Researcher: This site mixes greasy side chains with acidic groups and exposed backbone, so a binder has to cover the first without leaving the others unpaired. The target is an acyl-CoA thioesterase-like C-terminal domain-containing protein from Herpotrichiellaceae, and the design is a 65-residue minibinder.

Target sequence: MRKALFSLGAMFFESRLCPDGVSAQNLLGVAIKVVTTQDHLPITSKSSADWCRTRKPLSSQAEQLAGLAFLIDGALSFVPLMHDHKFLDDAAACSSLDFALRIFADDFDLNTWHLKEYTTTIANGGLTYSEGGLWDAHGAMVASMTQHNILRPKKGTGANL

Starting binder: SHDDSRWKVRTFAYEFTDKDGNTYKIKLFIFTNKKTGTKVIVIKIDVFDKDGKLILQFLFAVEKN

This is the structural model for those sequences.
């Protein structure tokens, strides 16, 4: 099946990648051989970010919360691969074992621009711990997600994650 | 200091692989408005084929007062 199913986020969200982030420079991990401006940092110090908003107004509180969950969860489990110059095909499985979402704003409107930033703070022995933050256009933090993952290497690949 | 959000969030993750190698990643979010008691339940389902390609996504939301 084609990209159409994978593009559900693009149907509902507009995104503008921040050029200093890893994800903008390696095309969301597709261009794994491209040297990034963050290559001097350990993978636990790298970051990726984008500005995002829904393409259309959301008409209910339930829609805003669903949009938040979708947006902040994004591809957070794959961030350690992207920051380590690796593809999804370098991992046999990536399991999201434990995650937490905390909301700091009482109200928010995802039809306005929000900054989303991802980091990985632990990557060791097939275990990763990653964080995603979301800020409104005024710089106030709206939400934060943490995610604990197991990243299984493919047979015959080097697994330094 | 009042960093309190009006939203309490409970989260659950479940994952399984069927006999054809498709992996279903299910995330449940239960948002509770601390002021009103209103709950919003969001279910996100991602399905990956045996090659790791995302082939299907579902997002459902139900509000309960």
């Amino acid at each position: 099946m084609r990209k159409a199913l994978f593009s559900l986020g693009a149907m509902f969200f507009e995104s503008r990648l921040c050029p200093d982030g890893v994800s903008a420079q390696n095309l969301l991990g597709v261009a794994i051989k491209v040297v990034t401006t963050q290559d001097h940092l350990p993978i636990t110090s790298k970051s990726s970010a984008d500005w995002c908003r829904t393409r259309k107004p959301l008409s209910s509180q339930a829609e805003q919360l669903a949009g938040l969950a979708f947006l902040i969860d994004g591809a957070l489990s794959f961030v350690p691969l992207m920051h380590d110059h690796k593809f999804l095909d370098d991992a046999a499985a990536c399991s999201s074992l434990d995650f937490a979402l905390r909301i700091f704003a009482d109200d928010f409107d995802l039809n306005t621009w929000h900054l989303k930033e991802y980091t990985t703070t632990i990557a060791n022995g097939g275990l990763t711990y990653s964080e995603g933050g979301l800020w409104d256009a005024h710089g106030a933090m709206v939400a934060s997600m943490t995610q604990h993952n197991i990243l299984r290497p493919k047979k015959g690949t080097g697994a330094n994650l | 200091s009042h960093d309190d959000s009006r939203w309490k969030v409970r989260t659950f993750a479940y994952e399984f692989t069927d006999k054809d190698g498709n992996t279903y990643k299910i995330k449940l979010f239960i948002f509770t408005n601390k002021k009103t008691g209103t709950k919003v339940i969001v279910i996100k389902i991602d399905v990956f084929d045996k090659d790791g390609k995302l082939i299907l996504q579902f997002l459902f939301a139900v509000e309960k007062n």

Modeller: Every structure and effect here is computed by a prediction model, not measured. Each variant is built on and compared with the reference, the best design so far.

Researcher: Is the interaction likely to be reinforced by S5T+R10Q+K25H in the binder?

Modeller: No, it is predicted to stay about the same, so the reference stands. In the loop before strand 1, T5 still rests on target I103 and F104 but loses serine's hydrogen bond to the I103 backbone. H25 keeps lysine's bond to the target's C94 backbone and adds packing there. Position 10 has no steady contact either way.

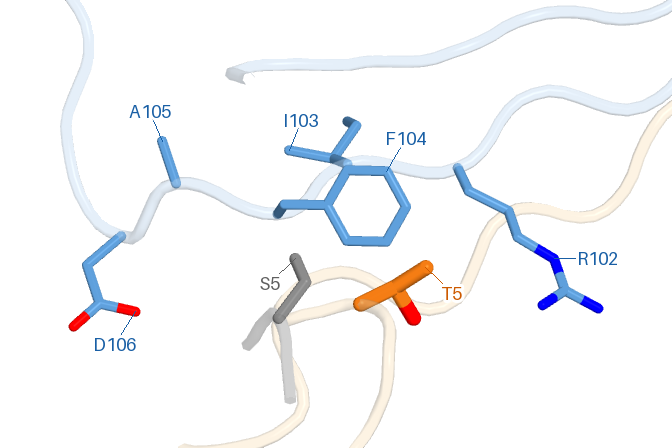
S5T beside target I103 and F104, with the old side chain gray, the new one orange and target residues blue. Dashes in these pictures mark polar contacts in a single prediction; the discussion ignores those that don't recur across predictions.

Researcher: I'm thinking about K53F+L59Y. Worth it?

Modeller: Probably not; binding is predicted to fall. Loop residue 53 trades a hydrogen bond to the target's M1 backbone for a glancing contact with target F87. On strand 4, Y59 meets target A66 and F70 as leucine does, but binder W7 loses target I103 and binder Q57 loses target L8. Either mutation could be responsible.

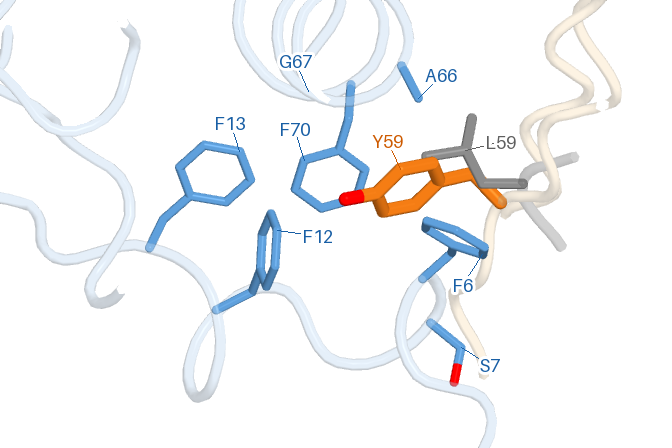
L59Y near target F6, A66 and F70.

Researcher: Would R6K+K25Q be a gain or a loss?

Modeller: A predicted gain, and this becomes the reference. In the loop, K6 keeps arginine's packing and backbone hydrogen bond with target D106 and adds a salt bridge to target D107. On strand 2, Q25 preserves the bond to target C94 without a charge. The bridge may help, but neither mutation is isolated.

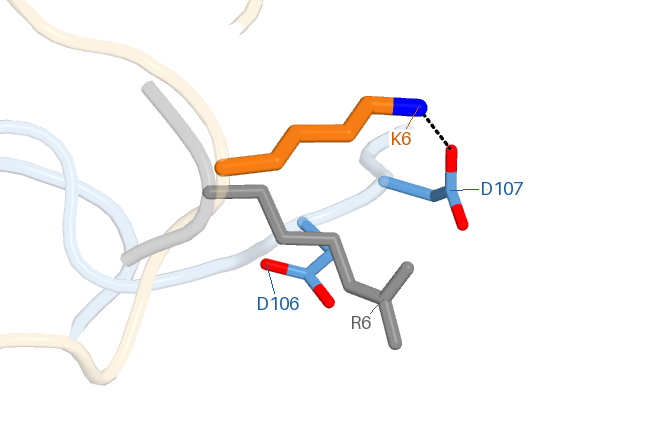
R6K beside target D106 and D107.

Researcher: Is W7F+V9P+F48W likely to reinforce the interaction?

Modeller: No, it likely undermines it. Binder F7 retains target Q61 and L65 but loses I103 and the hydrogen bond to the D106 backbone, having no ring NH to donate. P9 still meets target L101 and I103, though proline generally suits a strand poorly. W48 adds target L88 to its F78 contact, apparently without compensating.

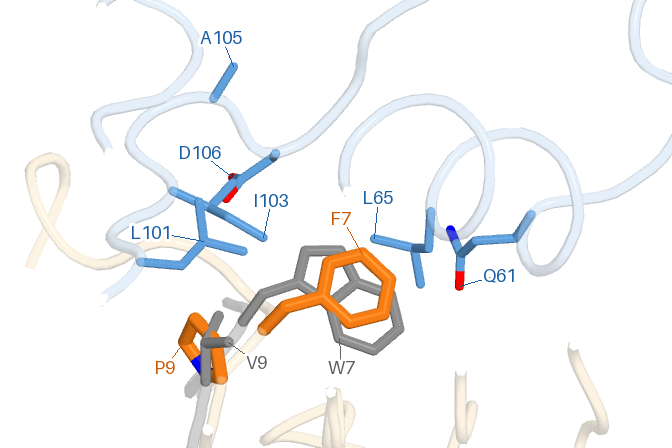
W7F+V9P near target Q61, L65, L101, I103 and D106.

Researcher: Is N33D+G52N worth making?

Modeller: Probably, yes. A gain in binding is predicted, and both carry forward. Where binder G52 only grazes target L88, N52 packs against it and hydrogen-bonds to the target backbone at A91 and A92. That is the plausible source, since position 33 has no steady contact, though its new charge could matter. Binder K6 loses its bridge to target D107, so that bridge seems dispensable.

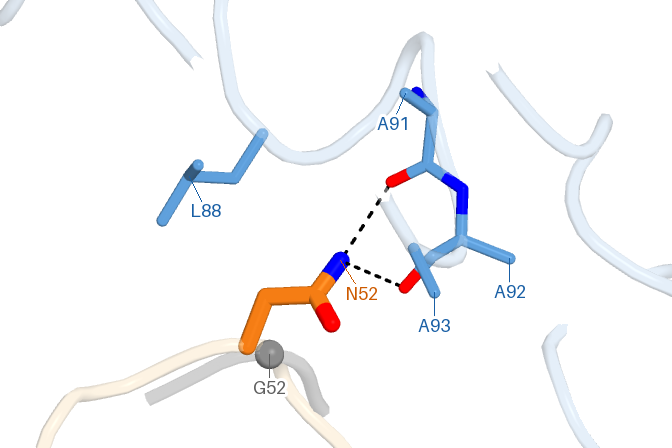
G52N beside target L88, A91 and A92.

Researcher: Would N52V+L59E be a gain or a loss?

Modeller: A large predicted loss, with no reliable placement of the binder, so I can only infer why. Valine's side chain cannot make asparagine's hydrogen bonds, and glutamate would put a charge against the target's nonpolar A66 and F70.

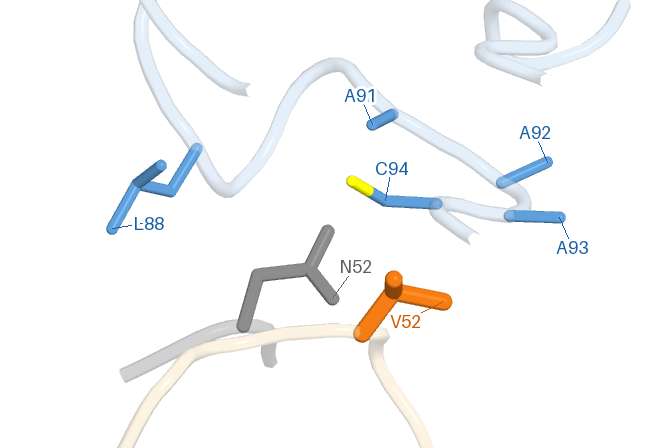
N52V with target L88, A91 and A92.

Researcher: Is the interaction likely to be strengthened by E15I+L56D?

Modeller: No, likely severely weakened, and the binding arrangement becomes uncertain. Isoleucine cannot replace the hydrogen bond from binder E15, on strand 1, to target S95. Binder L56 has no steady target contact, but aspartate is a poor strand former and might disturb strand 4.

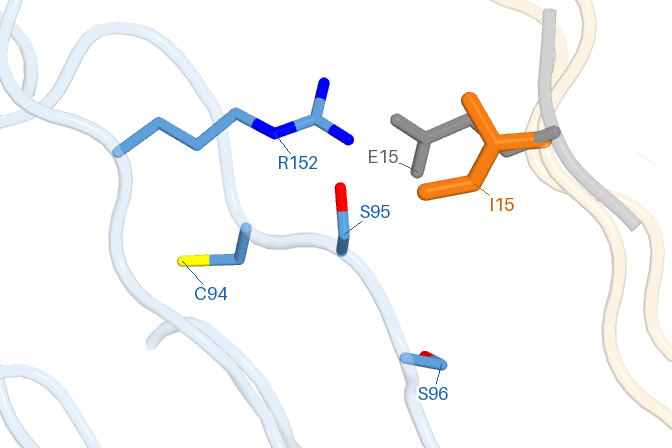
E15I laid onto the reference pose, near target C94, S95 and S96.

Researcher: What about I55E+L56Q? Worth it?

Modeller: Not for binding; no real change is expected. Neither strand 4 position engages the target steadily beforehand, and afterwards E55 only brushes target A4. Binder position 56 apparently need not be leucine.

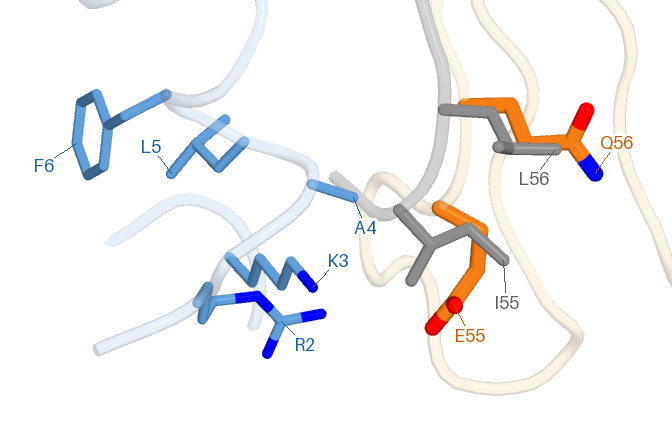
I55E+L56Q near target K3, A4 and L5.

Researcher: Is T11I+A13V a gain or a loss?

Modeller: A large loss is predicted. Both strand 1 residues still touch target F99, and I11 adds target A100 and L101, but threonine's hydrogen bond to the F99 backbone disappears. Binder E15 and Q25 also lose their bonds to target S95 and C94. The added bulk may push this part of the sheet away from its polar partners.

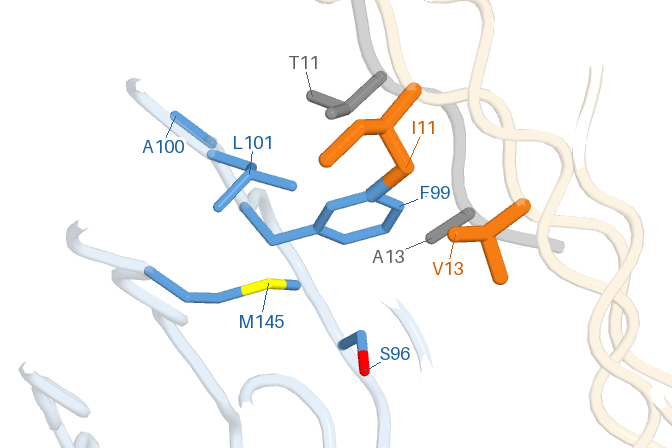
T11I+A13V against target F99, A100 and L101.

Researcher: Is D4Q+L59M likely to reinforce binding?

Modeller: No, it likely undermines it. Loop residue 4 gives up a salt bridge with target R102 and merely skims target D106. M59 keeps target A66 and F70, adds A69 and L8, and pairs its backbone with that of L8. The lost bridge, or methionine's greater flexibility, may outweigh those additions.

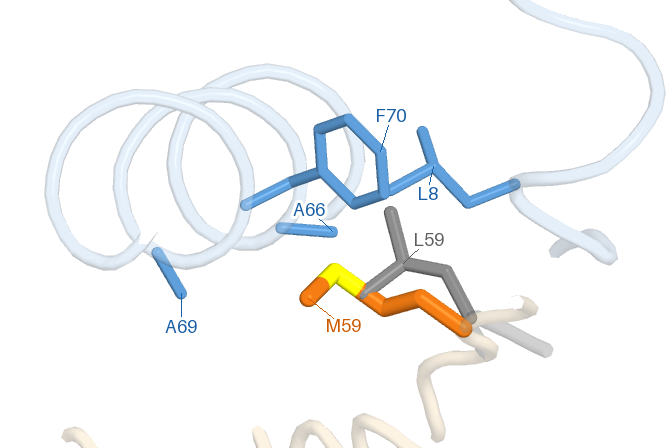
L59M among target L8, A66, A69 and F70.

Researcher: I'm considering F29M+L59W. Worth it?

Modeller: Probably not; weaker binding is predicted. On strand 2, M29 keeps target A69 and F99 but loses the ring's contacts with L101 and M145. W59 leaves target A66 for A69 and D73 while staying on F70, which binder K44 no longer touches. Thinner coverage in one place and crowding in another could explain it.

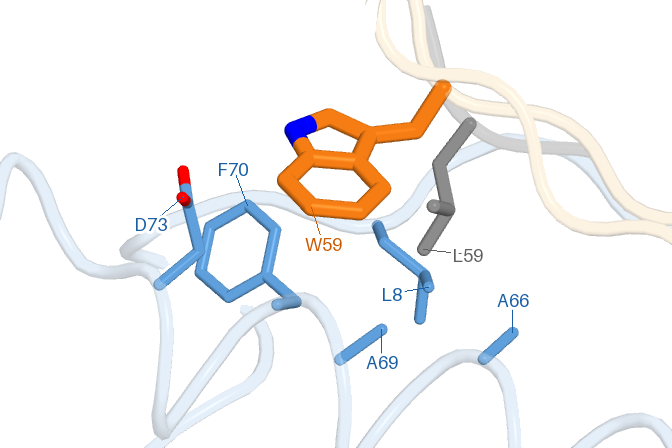
L59W beside target A66, A69, F70 and D73.

Researcher: Would K27L+V42D+K44A help or hurt?

Modeller: It is predicted to hurt greatly, leaving no trustworthy bound structure. In the reference, binder K27 and K44 form salt bridges with target D73, and binder V42 sits on target A66. Removing those positive charges while adding an acid probably makes the sheet a poor match for this helix.

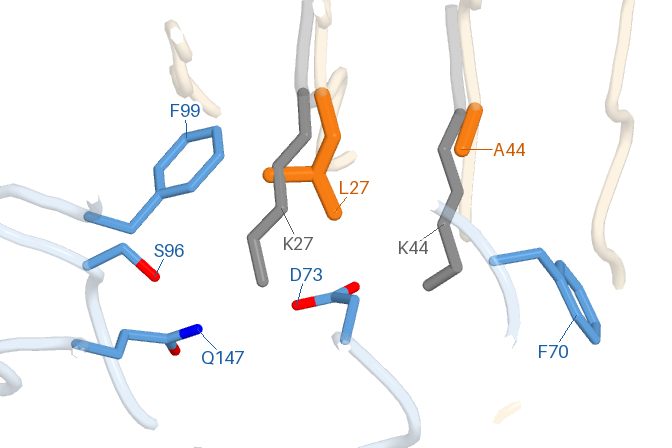
K27L+K44A laid onto the reference pose, around target F70, D73 and F99.

Researcher: Is the interaction likely to be reinforced by F58E+A61Y+V62E?

Modeller: Yes, likely reinforced, and this is the new reference. These strand 4 positions go from little or no contact to engaging the start of the target chain. E58 forms a salt bridge with target K3, and E62 hydrogen-bonds to the target's M1 backbone. Y61 pairs backbones with target R2, covers target A4, A62 and A66, and hydrogen-bonds to target E63. Binder L59 also pairs backbones with target A4, suggesting that this target segment extends the binder's sheet. The credit belongs to the set.

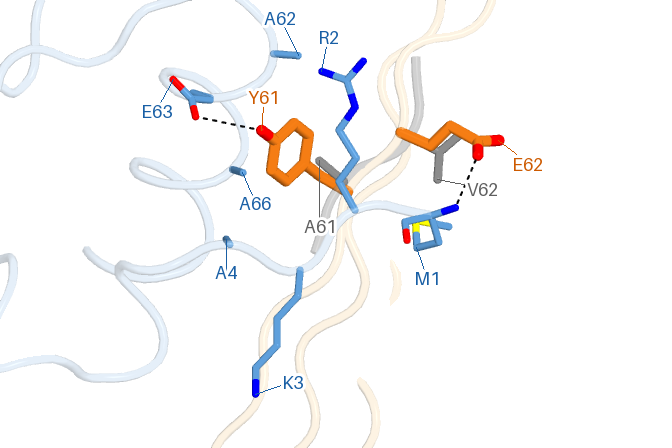
A61Y+V62E with target M1, R2, A4, A62 and E63.

Researcher: Is K6R+K64D worthwhile?

Modeller: Probably not; binding is expected to drop. Binder R6 gains a bridge to target D107 but loses lysine's hydrogen bond to target Q61, and binder W7 stops packing against target D106. Position 64 has no steady contact, though its charge reversal may contribute. A bridge to D107 evidently guarantees nothing.

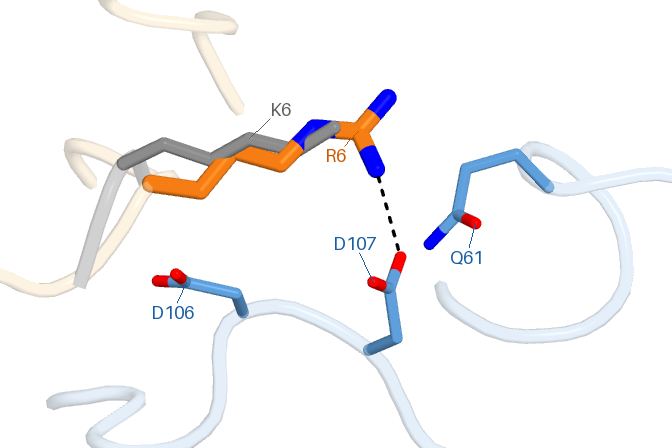
K6R near target Q61, D106 and D107.

Researcher: Would S5T+D51K be a gain or a loss?

Modeller: Neither, as modelled. T5 keeps target F104 but loses I103 and A105, and binder W7 loses its packing against target D106, while binder H2 picks up target R102. Loop residue 51 sheds only a faint contact with target D89. Serine's hydrogen bond again looks expendable.

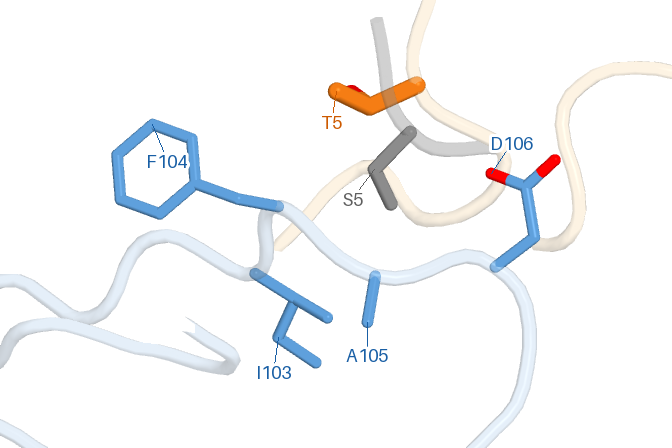
S5T alongside target I103, F104 and A105.

Researcher: Is T38I+K53R likely to strengthen the interaction?

Modeller: No, it is likely left as is. Neither position has a steady contact in the reference, and the new I38 and R53 only graze target Q61 and D89, respectively.

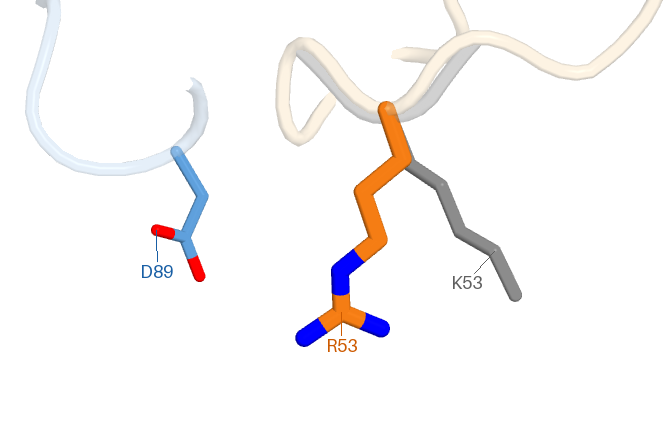
K53R near target D89.

Researcher: And F12Y+D51K, worth it?

Modeller: Not for binding; little change is predicted. Before and after, binder position 12 hardly reaches target F99, and position 51 hardly reaches target D89. Opposite charges apparently offer little at such a marginal contact.

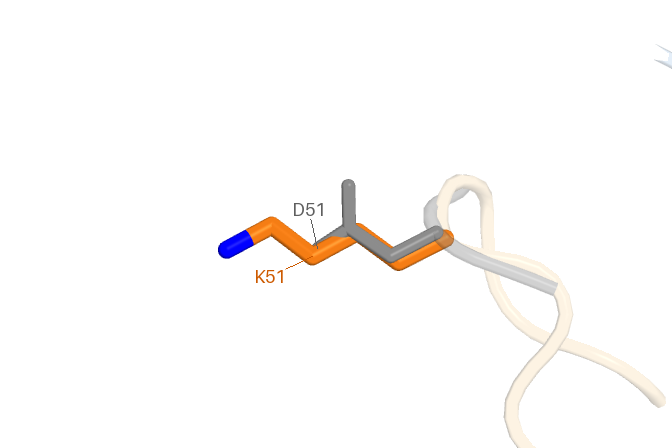
D51K on the binder, with no target residue close enough to draw.

Researcher: Which design comes out best overall?

Modeller: The one carrying R6K+K25Q+N33D+G52N+F58E+A61Y+V62E. Its predicted binding is far better than the starting design's, and its interface is modelled with confidence.

Final binder: SHDDSKWKVRTFAYEFTDKDGNTYQIKLFIFTDKKTGTKVIVIKIDVFDKDNKLILQELFYEEKN

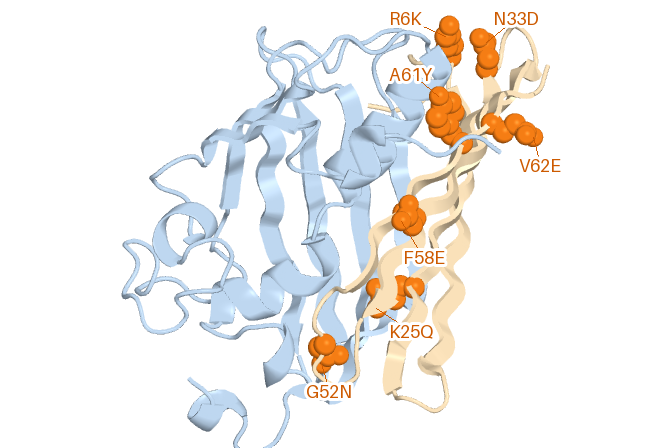
The whole final complex, with the target pale blue, the binder pale orange and side chains that differ from the start as orange spheres.

Researcher: So what does this target want from a binder?

Modeller: The predictions favor a nonpolar sheet face with precisely placed polar groups. Binder W7, V9, F29 and F31 cover the patch around target L65, F99, L101 and I103, while binder K27 and K44 balance target D73. Around them, the favored design has hydrogen-bonding side chains at binder T11, E15, Q25 and N52, a small A13 and lysine at position 6. Strand 4 holds the target's first residues through backbone pairing and binder E58, Y61 and E62, with L59 against target A66 and F70.

They argue against bulkier nonpolar residues at binder 11 and 13, proline in strand 1, acids facing target A66, and removing the lysines beside target D73. Every variant replacing binder L59 also fares worse, even with added contacts. Fringe binder positions such as 5, 38, 51 and 55 look tolerant. Because the mutations all come in groups, each single-position preference remains an inference.